The starting design was a 76-residue minibinder made of helices and loops, and it had no reliably predicted place on its target, the carboxypeptidase regulatory-like domain-containing protein from Gimesia chilikensis.

Target sequence: MKLQYSARRVTSSRYLKRLWLILLLSLSCGWHAGCQSEPDSGQSVVGRVFVEGAPLEHGVITLRPLQGTPGPKVVAAVRDGEFQIPAEQGPWPGKFEVLISATPSDVQAVMSGASHEEIRKRASEPPRIIASPKQGATRQHLVVKAGESMECEFHLKWAPVR

Starting binder: SRLYEEIRELIRYLPPVELDENGNPRPAPYTPPSEELVREVARRLREAGYEDVTAEEVARELDRLSDAYGPFVDRL

Modelled complex:
Amino acid sequence: MKLQYSARRVTSSRYLKRLWLILLLSLSCGWHAGCQSEPDSGQSVVGRVFVEGAPLEHGVITLRPLQGTPGPKVVAAVRDGEFQIPAEQGPWPGKFEVLISATPSDVQAVMSGASHEEIRKRASEPPRIIASPKQGATRQHLVVKAGESMECEFHLKWAPVR
Amino acid sequence: SRLYEEIRELIRYLPPVELDENGNPRPAPYTPPSEELVREVARRLREAGYEDVTAEEVARELDRLSDAYGPFVDRL
Repeated sequence: MKLQYSARRVTSSRYLKRLWLILLLSLSCGWHAGCQSEPDSGQSVVGRVFVEGAPLEHGVITLRPLQGTPGPKVVAAVRDGEFQIPAEQGPWPGKFEVLISATPSDVQAVMSGASHEEIRKRASEPPRIIASPKQGATRQHLVVKAGESMECEFHLKWAPVR
Repeated sequence: SRLYEEIRELIRYLPPVELDENGNPRPAPYTPPSEELVREVARRLREAGYEDVTAEEVARELDRLSDAYGPFVDRL
């Protein structure tokens, strides 16, 4: 994989077709005169995650916008039962589905730079799965309000081991 | 499901993600996987026998994987 420092800015049209774009832009002047600026900030969200009463040591929380809520999903690490999403990277106000997963042991090893042998060893362990709220009528939802820090707690259960 | 597990196996041996000074991945708005990442994953999948995999399928499965890997997927 190449150095991708500017990848998030480079996915743009840096193509050889810049000459074509310059030509087209001179014909359609005023395009992009709209307000295509990045939002200044979202809302701060902090909280705790427990699974059967114990803090979730390693996990991921995803805030996925529900229909009608603008903006992208937000993904954050859960460490020792806690997560913090500062406003600068936070969700825009609206309704969200909350998805929480435990980080599998092999994934934890990858993230911490463990040897390939250790990663392979952990990969043979069955992953622990948090029971999905999508399997019933009950869903974990979050309503994010403008101008307020959010503090929330999630109390989950492990799915049956297979 | 088969595709998801094969992609998860592929990324198992990637280098560690960049971490902050406290060893945590920074929270971030989700960024779709780059075209370069999607092509590389698709290439690896075809070598593994998934001859009909499309870029759209790969991108979709990488989006699902971000729920387990967090910001790690965004840096691949």

All structures and binding changes here were computed, with nothing measured in the lab. Each mutant was made from the running best, initially the starting design, and compared with it.

## Mutant 1: G70S

G70S gave a small polar side chain to a binder loop glycine with no dependable target contacts. Relative to the running best, it seemed in the prediction to disfavor complex formation, and it was dropped. The pose stayed uncertain. Glycine allows backbone shapes that serine finds harder to adopt, which may have mattered.

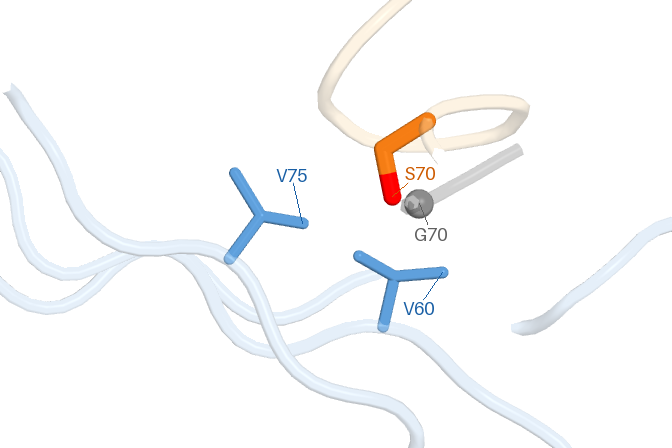
G70S near target V60 and V75, with the old side chain in gray, the new one in orange and target residues in blue. Dashes in these pictures mark polar contacts in a single prediction; the text goes by what most predictions agree on, which may be fewer bonds.

## Mutant 2: E35D

E35D shortened an acidic side chain in the binder's second helix, where no target partner could be assigned. The variant's predicted affinity probably stayed level with the running best, so E35 remained. Keeping the charge made this a mild replacement, and the binder's placement was still unresolved.

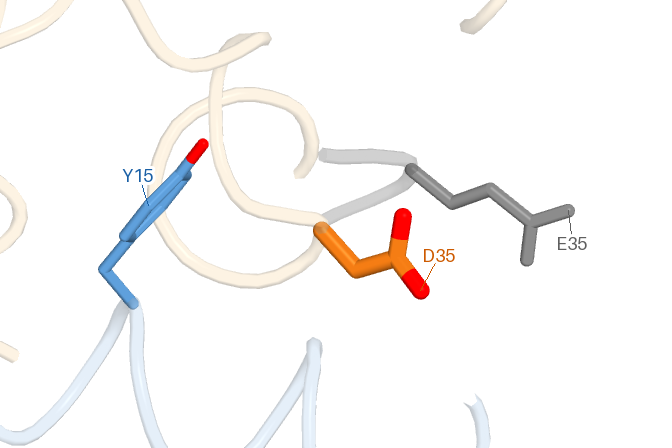
E35D, shown with target Y15.

## Mutant 3: A28L and E35Y

A28L enlarged a binder loop alanine, while E35Y put an aromatic ring in the second helix. Neither original residue had established contacts. The variant showed poorer predicted binding and was set aside. Without a trustworthy pose or separate tests, the loss could not be traced to either replacement.

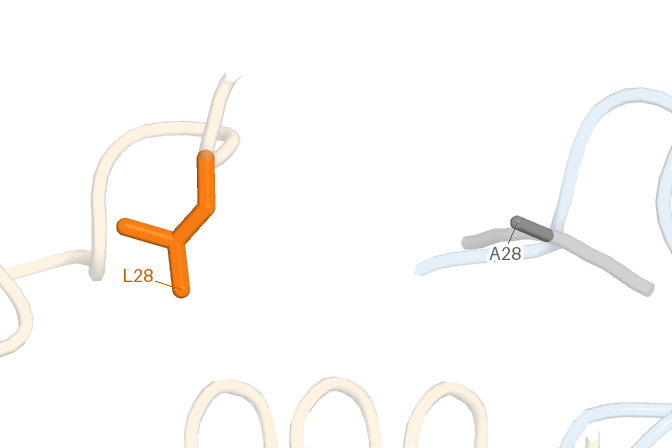
A28L, with the old binder laid onto the new pose and no target residue close enough to draw.

## Mutant 4: Y69W and G70N

Y69W enlarged an aromatic residue at the end of the binder's third helix, and G70N gave the adjoining glycine an amide side chain. What the old pair touched was uncertain. Together they weakened the modelled association with the target, and neither was kept. No clear pose emerged. As with G70S, losing glycine's flexibility may have hurt, though the tryptophan could also have been responsible.

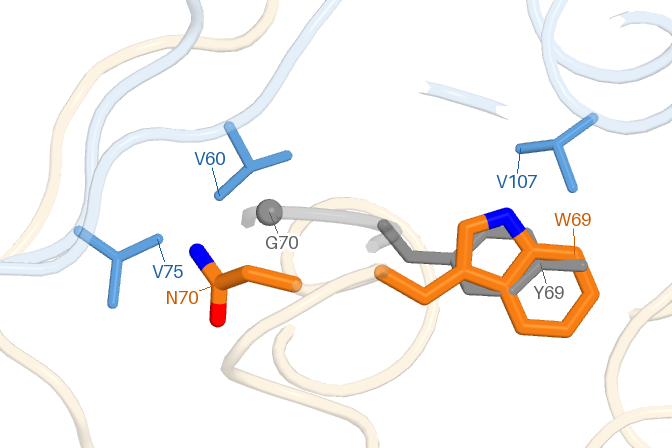
Y69W and G70N, with target V60, V75 and V107.

## Mutant 5: R8F and P27L

R8F traded a positive charge in the binder's first helix for an aromatic ring, and P27L removed a rigid loop proline. Neither site had a reliable partner. Once both were introduced, the computed interaction weakened, and the pair was discarded. The structure was too uncertain to say why.

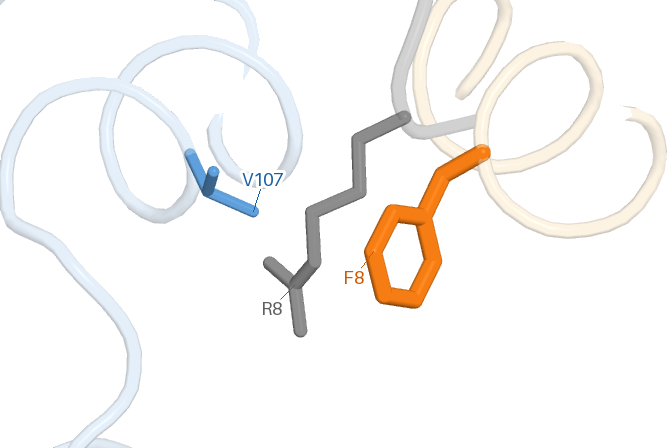
R8F near target V107, with the old binder laid onto the new pose.

## Mutant 6: P25G

P25G exchanged another binder loop proline, also without defined contacts, for flexible glycine. Edited this way, the binder was expected to bind about as strongly as before. Freeing the backbone here did not settle it onto the target, and P25 stayed.

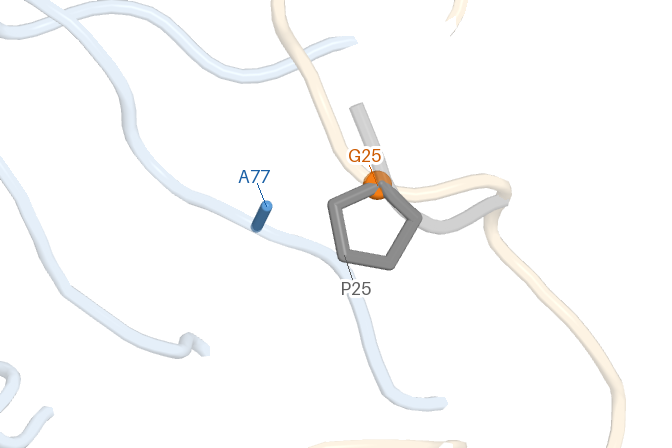
P25G near target A77, with the old binder superimposed on the new pose.

## Mutant 7: D63I

D63I placed a branched hydrophobic side chain in the binder's third helix, replacing an aspartate whose partners were unclear. In the prediction it seemed to disfavor complex formation, so it was not carried forward. Losing the charge may have been costly, but there was no firm pose to confirm that.

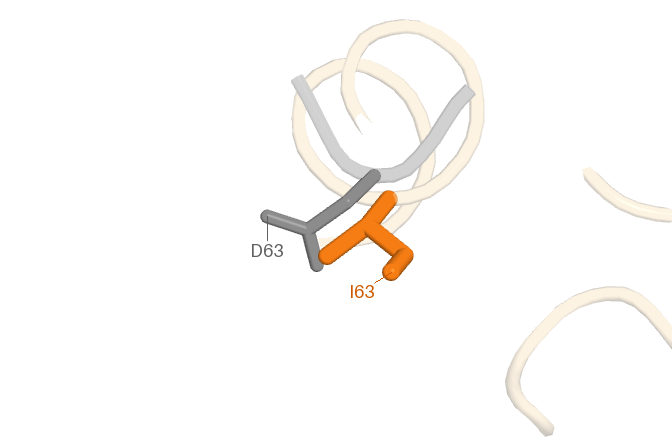
D63I, with the old binder laid onto the new pose and no target residue within drawing range.

## Mutant 8: Y13L and E35L

Y13L and E35L put leucines just after the binder's first helix and within its second, at sites with no assignable contacts. The variant's predicted affinity probably sank below the running best, and both were dropped. Its placement remained doubtful. Both mutants that removed the charge at binder position 35 had fared worse, but each carried another replacement too.

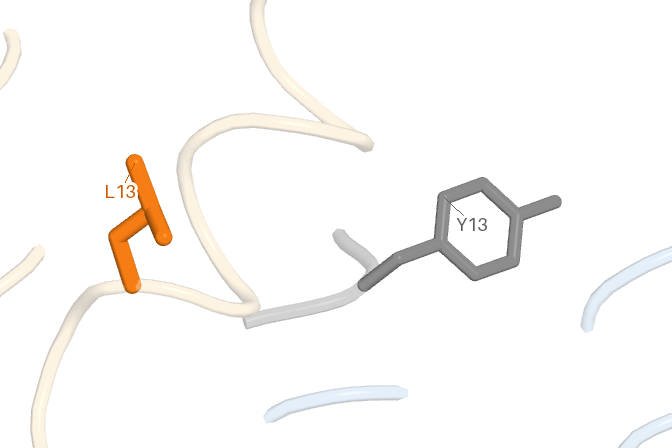
Y13L, with the old binder overlaid on the new pose and no target residue near enough to show.

## Mutant 9: R12L

R12L made a charged position in the binder's first helix hydrophobic. The arginine had no dependable contacts. The variant showed essentially unchanged predicted binding, and R12 was retained. With neither version convincingly docked, this said little about what the position would need in an interface.

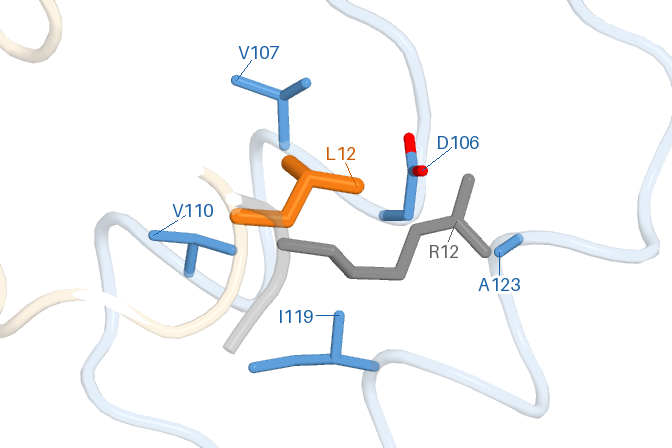
R12L, with target D106, V107, V110, I119 and A123.

## Mutant 10: D67F

D67F swapped a small acid in the binder's third helix, its contacts unresolved, for a large nonpolar ring. Relative to the running best, it weakened the predicted association and was rejected. The site may prefer a charged or smaller residue, though the pose was again too tentative to tell.

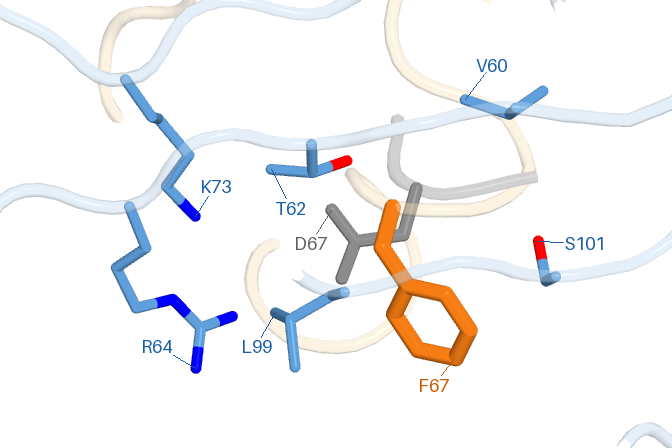
D67F, with target V60, T62, R64, K73, L99 and S101.

## Mutant 11: L14Q and A68V

L14Q made a binder loop residue polar, and A68V added hydrophobic bulk to the third helix. Neither old residue could be placed reliably against the target. Once the two were introduced, the predicted interaction strengthened greatly, and this became the running best.

The binder now had a defined pose. Its V68 rested against target P104, while Q14 only grazed target V110. Valine's branched side chain plausibly suited the nonpolar proline ring, but the replacements arrived together, so neither could take sole credit.

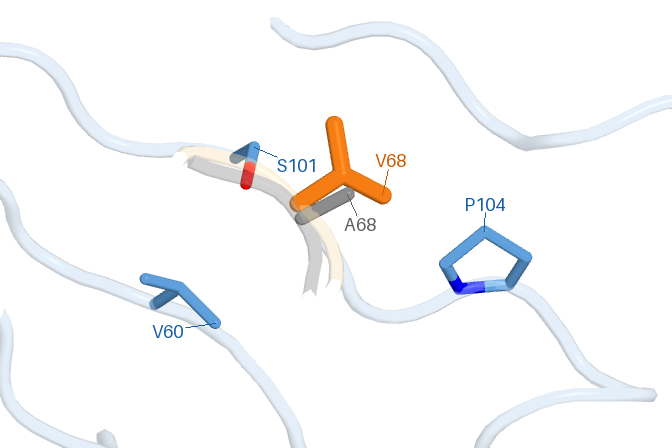
A68V, with target V60, S101 and P104.

## Mutant 12: P29R

P29R replaced a binder loop proline that lay against target Q89. With this replacement, the binder was expected to bind much more strongly, and it became the running best, with Q14 and V68 still in place.

Binder R29 formed a salt bridge with target D40, nestled against P72, Q89 and W92, and hydrogen-bonded to the target backbone at A87, E88 and G90. Elsewhere, binder P15 gained contact with target V110. Arginine probably suited this site because its long stem can pack while its charged tip donates hydrogen bonds in several directions.

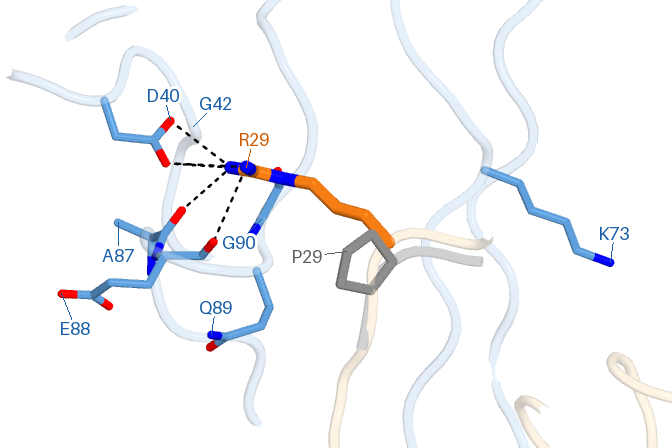
P29R, with target D40, G42, K73, A87, E88, Q89 and G90.

## Mutant 13: R12F

R12F removed a binder arginine that now made a salt bridge with target D106 and touched A123. In the prediction it seemed to strongly disfavor complex formation, and it was dropped.

The phenylalanine lay against target D106 and I119, and binder P25 lost its contact with target M111. A nonpolar ring was probably a poor substitute for a positive charge beside an aspartate. R12L had removed the same charge without evident cost, but before the binder had a settled pose.

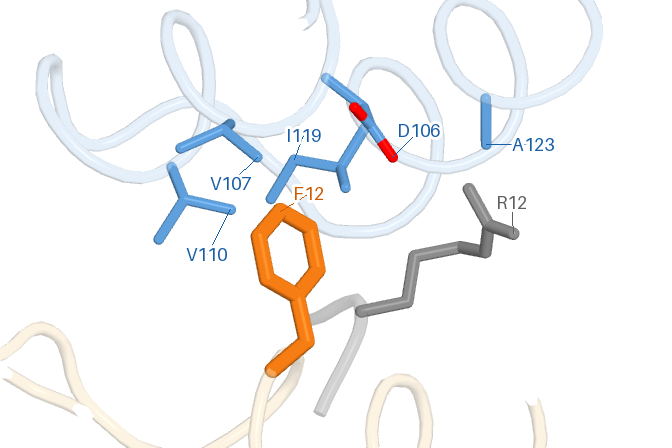
R12F, with target D106, V107, V110, I119 and A123.

## Mutant 14: Y69M

Y69M exchanged the binder tyrosine resting on target V107 for a flexible methionine. The variant's predicted affinity probably stayed level with the running best, so Y69 remained. Methionine touched the same valine, suggesting that this contact needed nonpolar surface more than a ring or hydroxyl group.

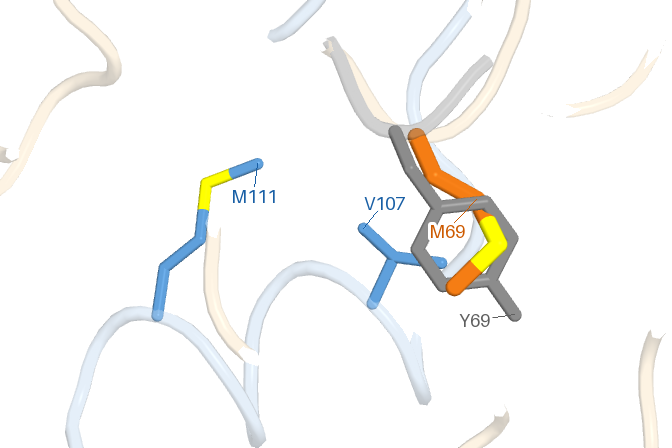
Y69M, with target V107 and M111.

## Mutant 15: R29I

R29I replaced the binder arginine that paired with target D40, lay against P72, Q89 and W92, and bonded to the nearby target backbone. The variant showed far poorer predicted binding, and R29 was kept.

Isoleucine still reached target P72 and Q89, but the salt bridge, hydrogen bonds and W92 contact disappeared. Binder Y13 also parted from target R120. Since proline and isoleucine both fell well short of arginine, its reach and polar tip were the likely advantage.

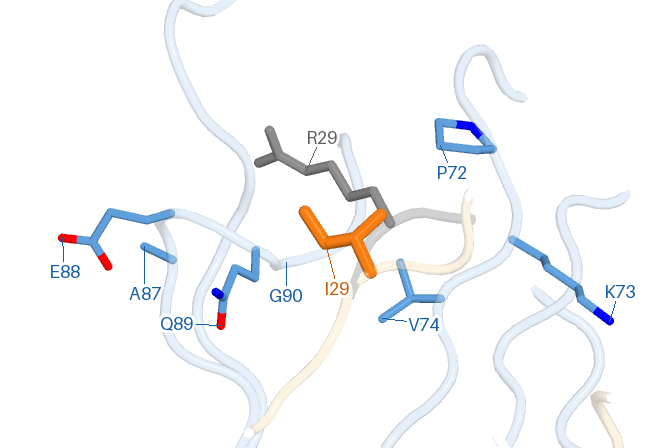
R29I, with target P72, K73, V74, A87, E88, Q89 and G90.

## Mutant 16: P71M

P71M changed a proline in the loop after the binder's third helix, where it sat against target V75. Once it was introduced, the computed interaction strengthened, making this the running best.

The contacts did not explain the gain. Methionine only brushed target V75, and binder D63 lost its salt bridge with target R64. Releasing proline's backbone constraint may have helped the loop settle.

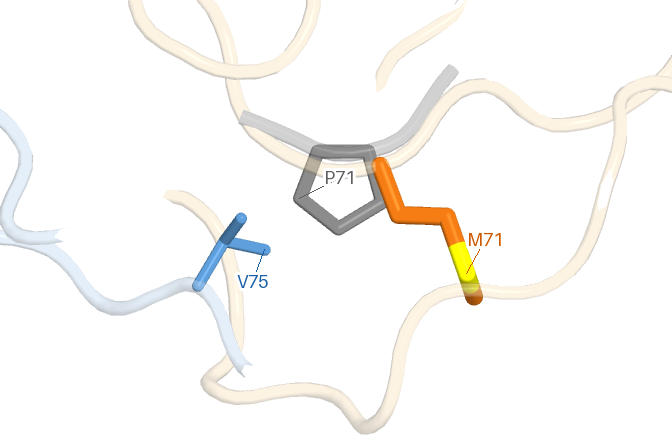
P71M, with target V75.

## Mutant 17: R12Y

R12Y put tyrosine in place of the binder arginine that paired with target D106 and touched I119 and A123. Relative to the running best, it weakened the modelled association and was not kept.

The tyrosine made only glancing contact with target V110, although the salt bridge between binder D63 and target R64 returned. As with phenylalanine, losing the charge pairing with target D106 was the likely cost.

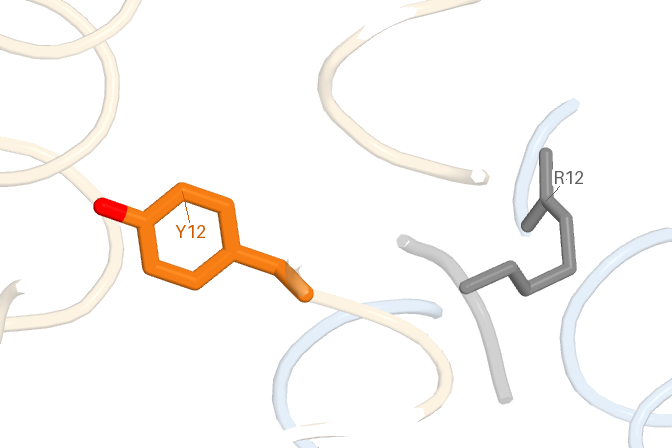
R12Y, with the old binder laid onto the new pose and no target residue close enough to draw.

## Mutant 18: L19Y

L19Y enlarged a binder loop leucine that leaned on target M111. Edited this way, the binder was expected to bind much less strongly, so L19 stayed.

Tyrosine still met target M111, and binder D63 regained its salt bridge with target R64, but binder P15 lost touch with target V110. The bulkier ring may have pushed the loop out of its fit along the target helix.

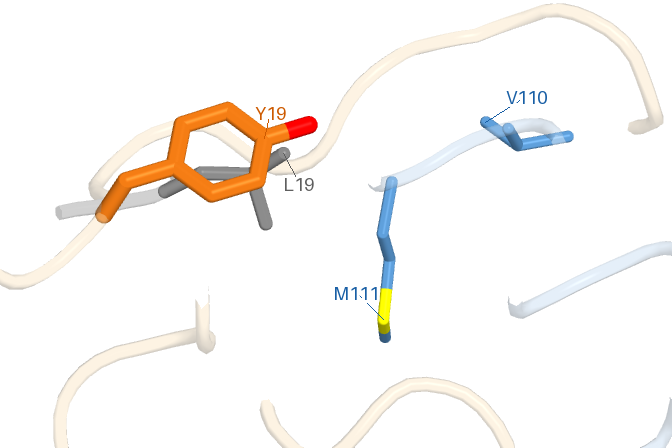
L19Y, with target V110 and M111.

## What this target wants

The best design overall was mutant 16, carrying L14Q, P29R, A68V and P71M. It had a confidently modelled interface and was predicted to bind far better than the start.

Final binder: SRLYEEIRELIRYQPPVELDENGNPRPARYTPPSEELVREVARRLREAGYEDVTAEEVARELDRLSDVYGMFVDRL

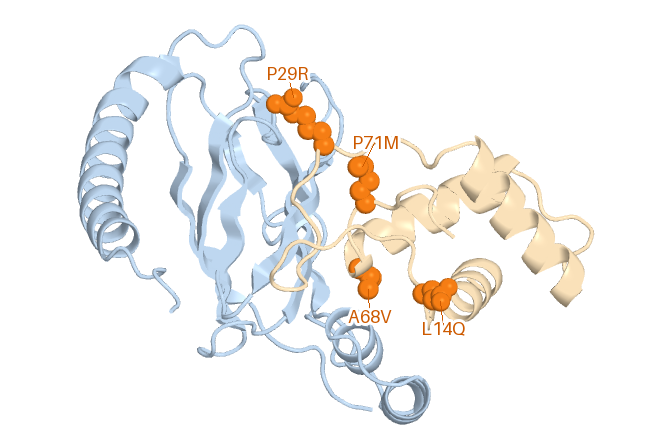
The final complex, with the target in pale blue, the binder in pale orange and side chains that differ from the start as orange spheres.

The predictions most clearly favored arginine at binder position 29. In the final model it lay against target P72, Q89 and W92 and hydrogen-bonded to the backbone of A87 and G90, though its bonds to target D40 and E88 were no longer seen. Beside it, binder A28 and Y30 made backbone-to-backbone hydrogen bonds with target V75 and K73, respectively.

Along the target's helices, the predictions favored positive charge next to snug nonpolar packing. Binder R8 and R12 paired with target D106, and binder Y13 touched target H116 and I119. Binder P15 met target V110, while binder L19 and P25 met target M111.

The binder's third helix brought acids to a basic patch, with D63 pairing with target K73 and D67 with target R64 and K73. In hindsight, that may explain why D63I and D67F fared poorly. Binder V68 covered target P104, and either tyrosine or methionine at position 69 served against target V107. Methionine was preferred to proline at binder position 71, for unclear reasons.

The predictions therefore favored keeping arginine at binder positions 12 and 29, acids at 63 and 67, and nonpolar contacts at 19, 68 and 69. They argued against aromatic rings at 12, tyrosine at 19, isoleucine at 29 and, more tentatively, giving up the glycine at 70.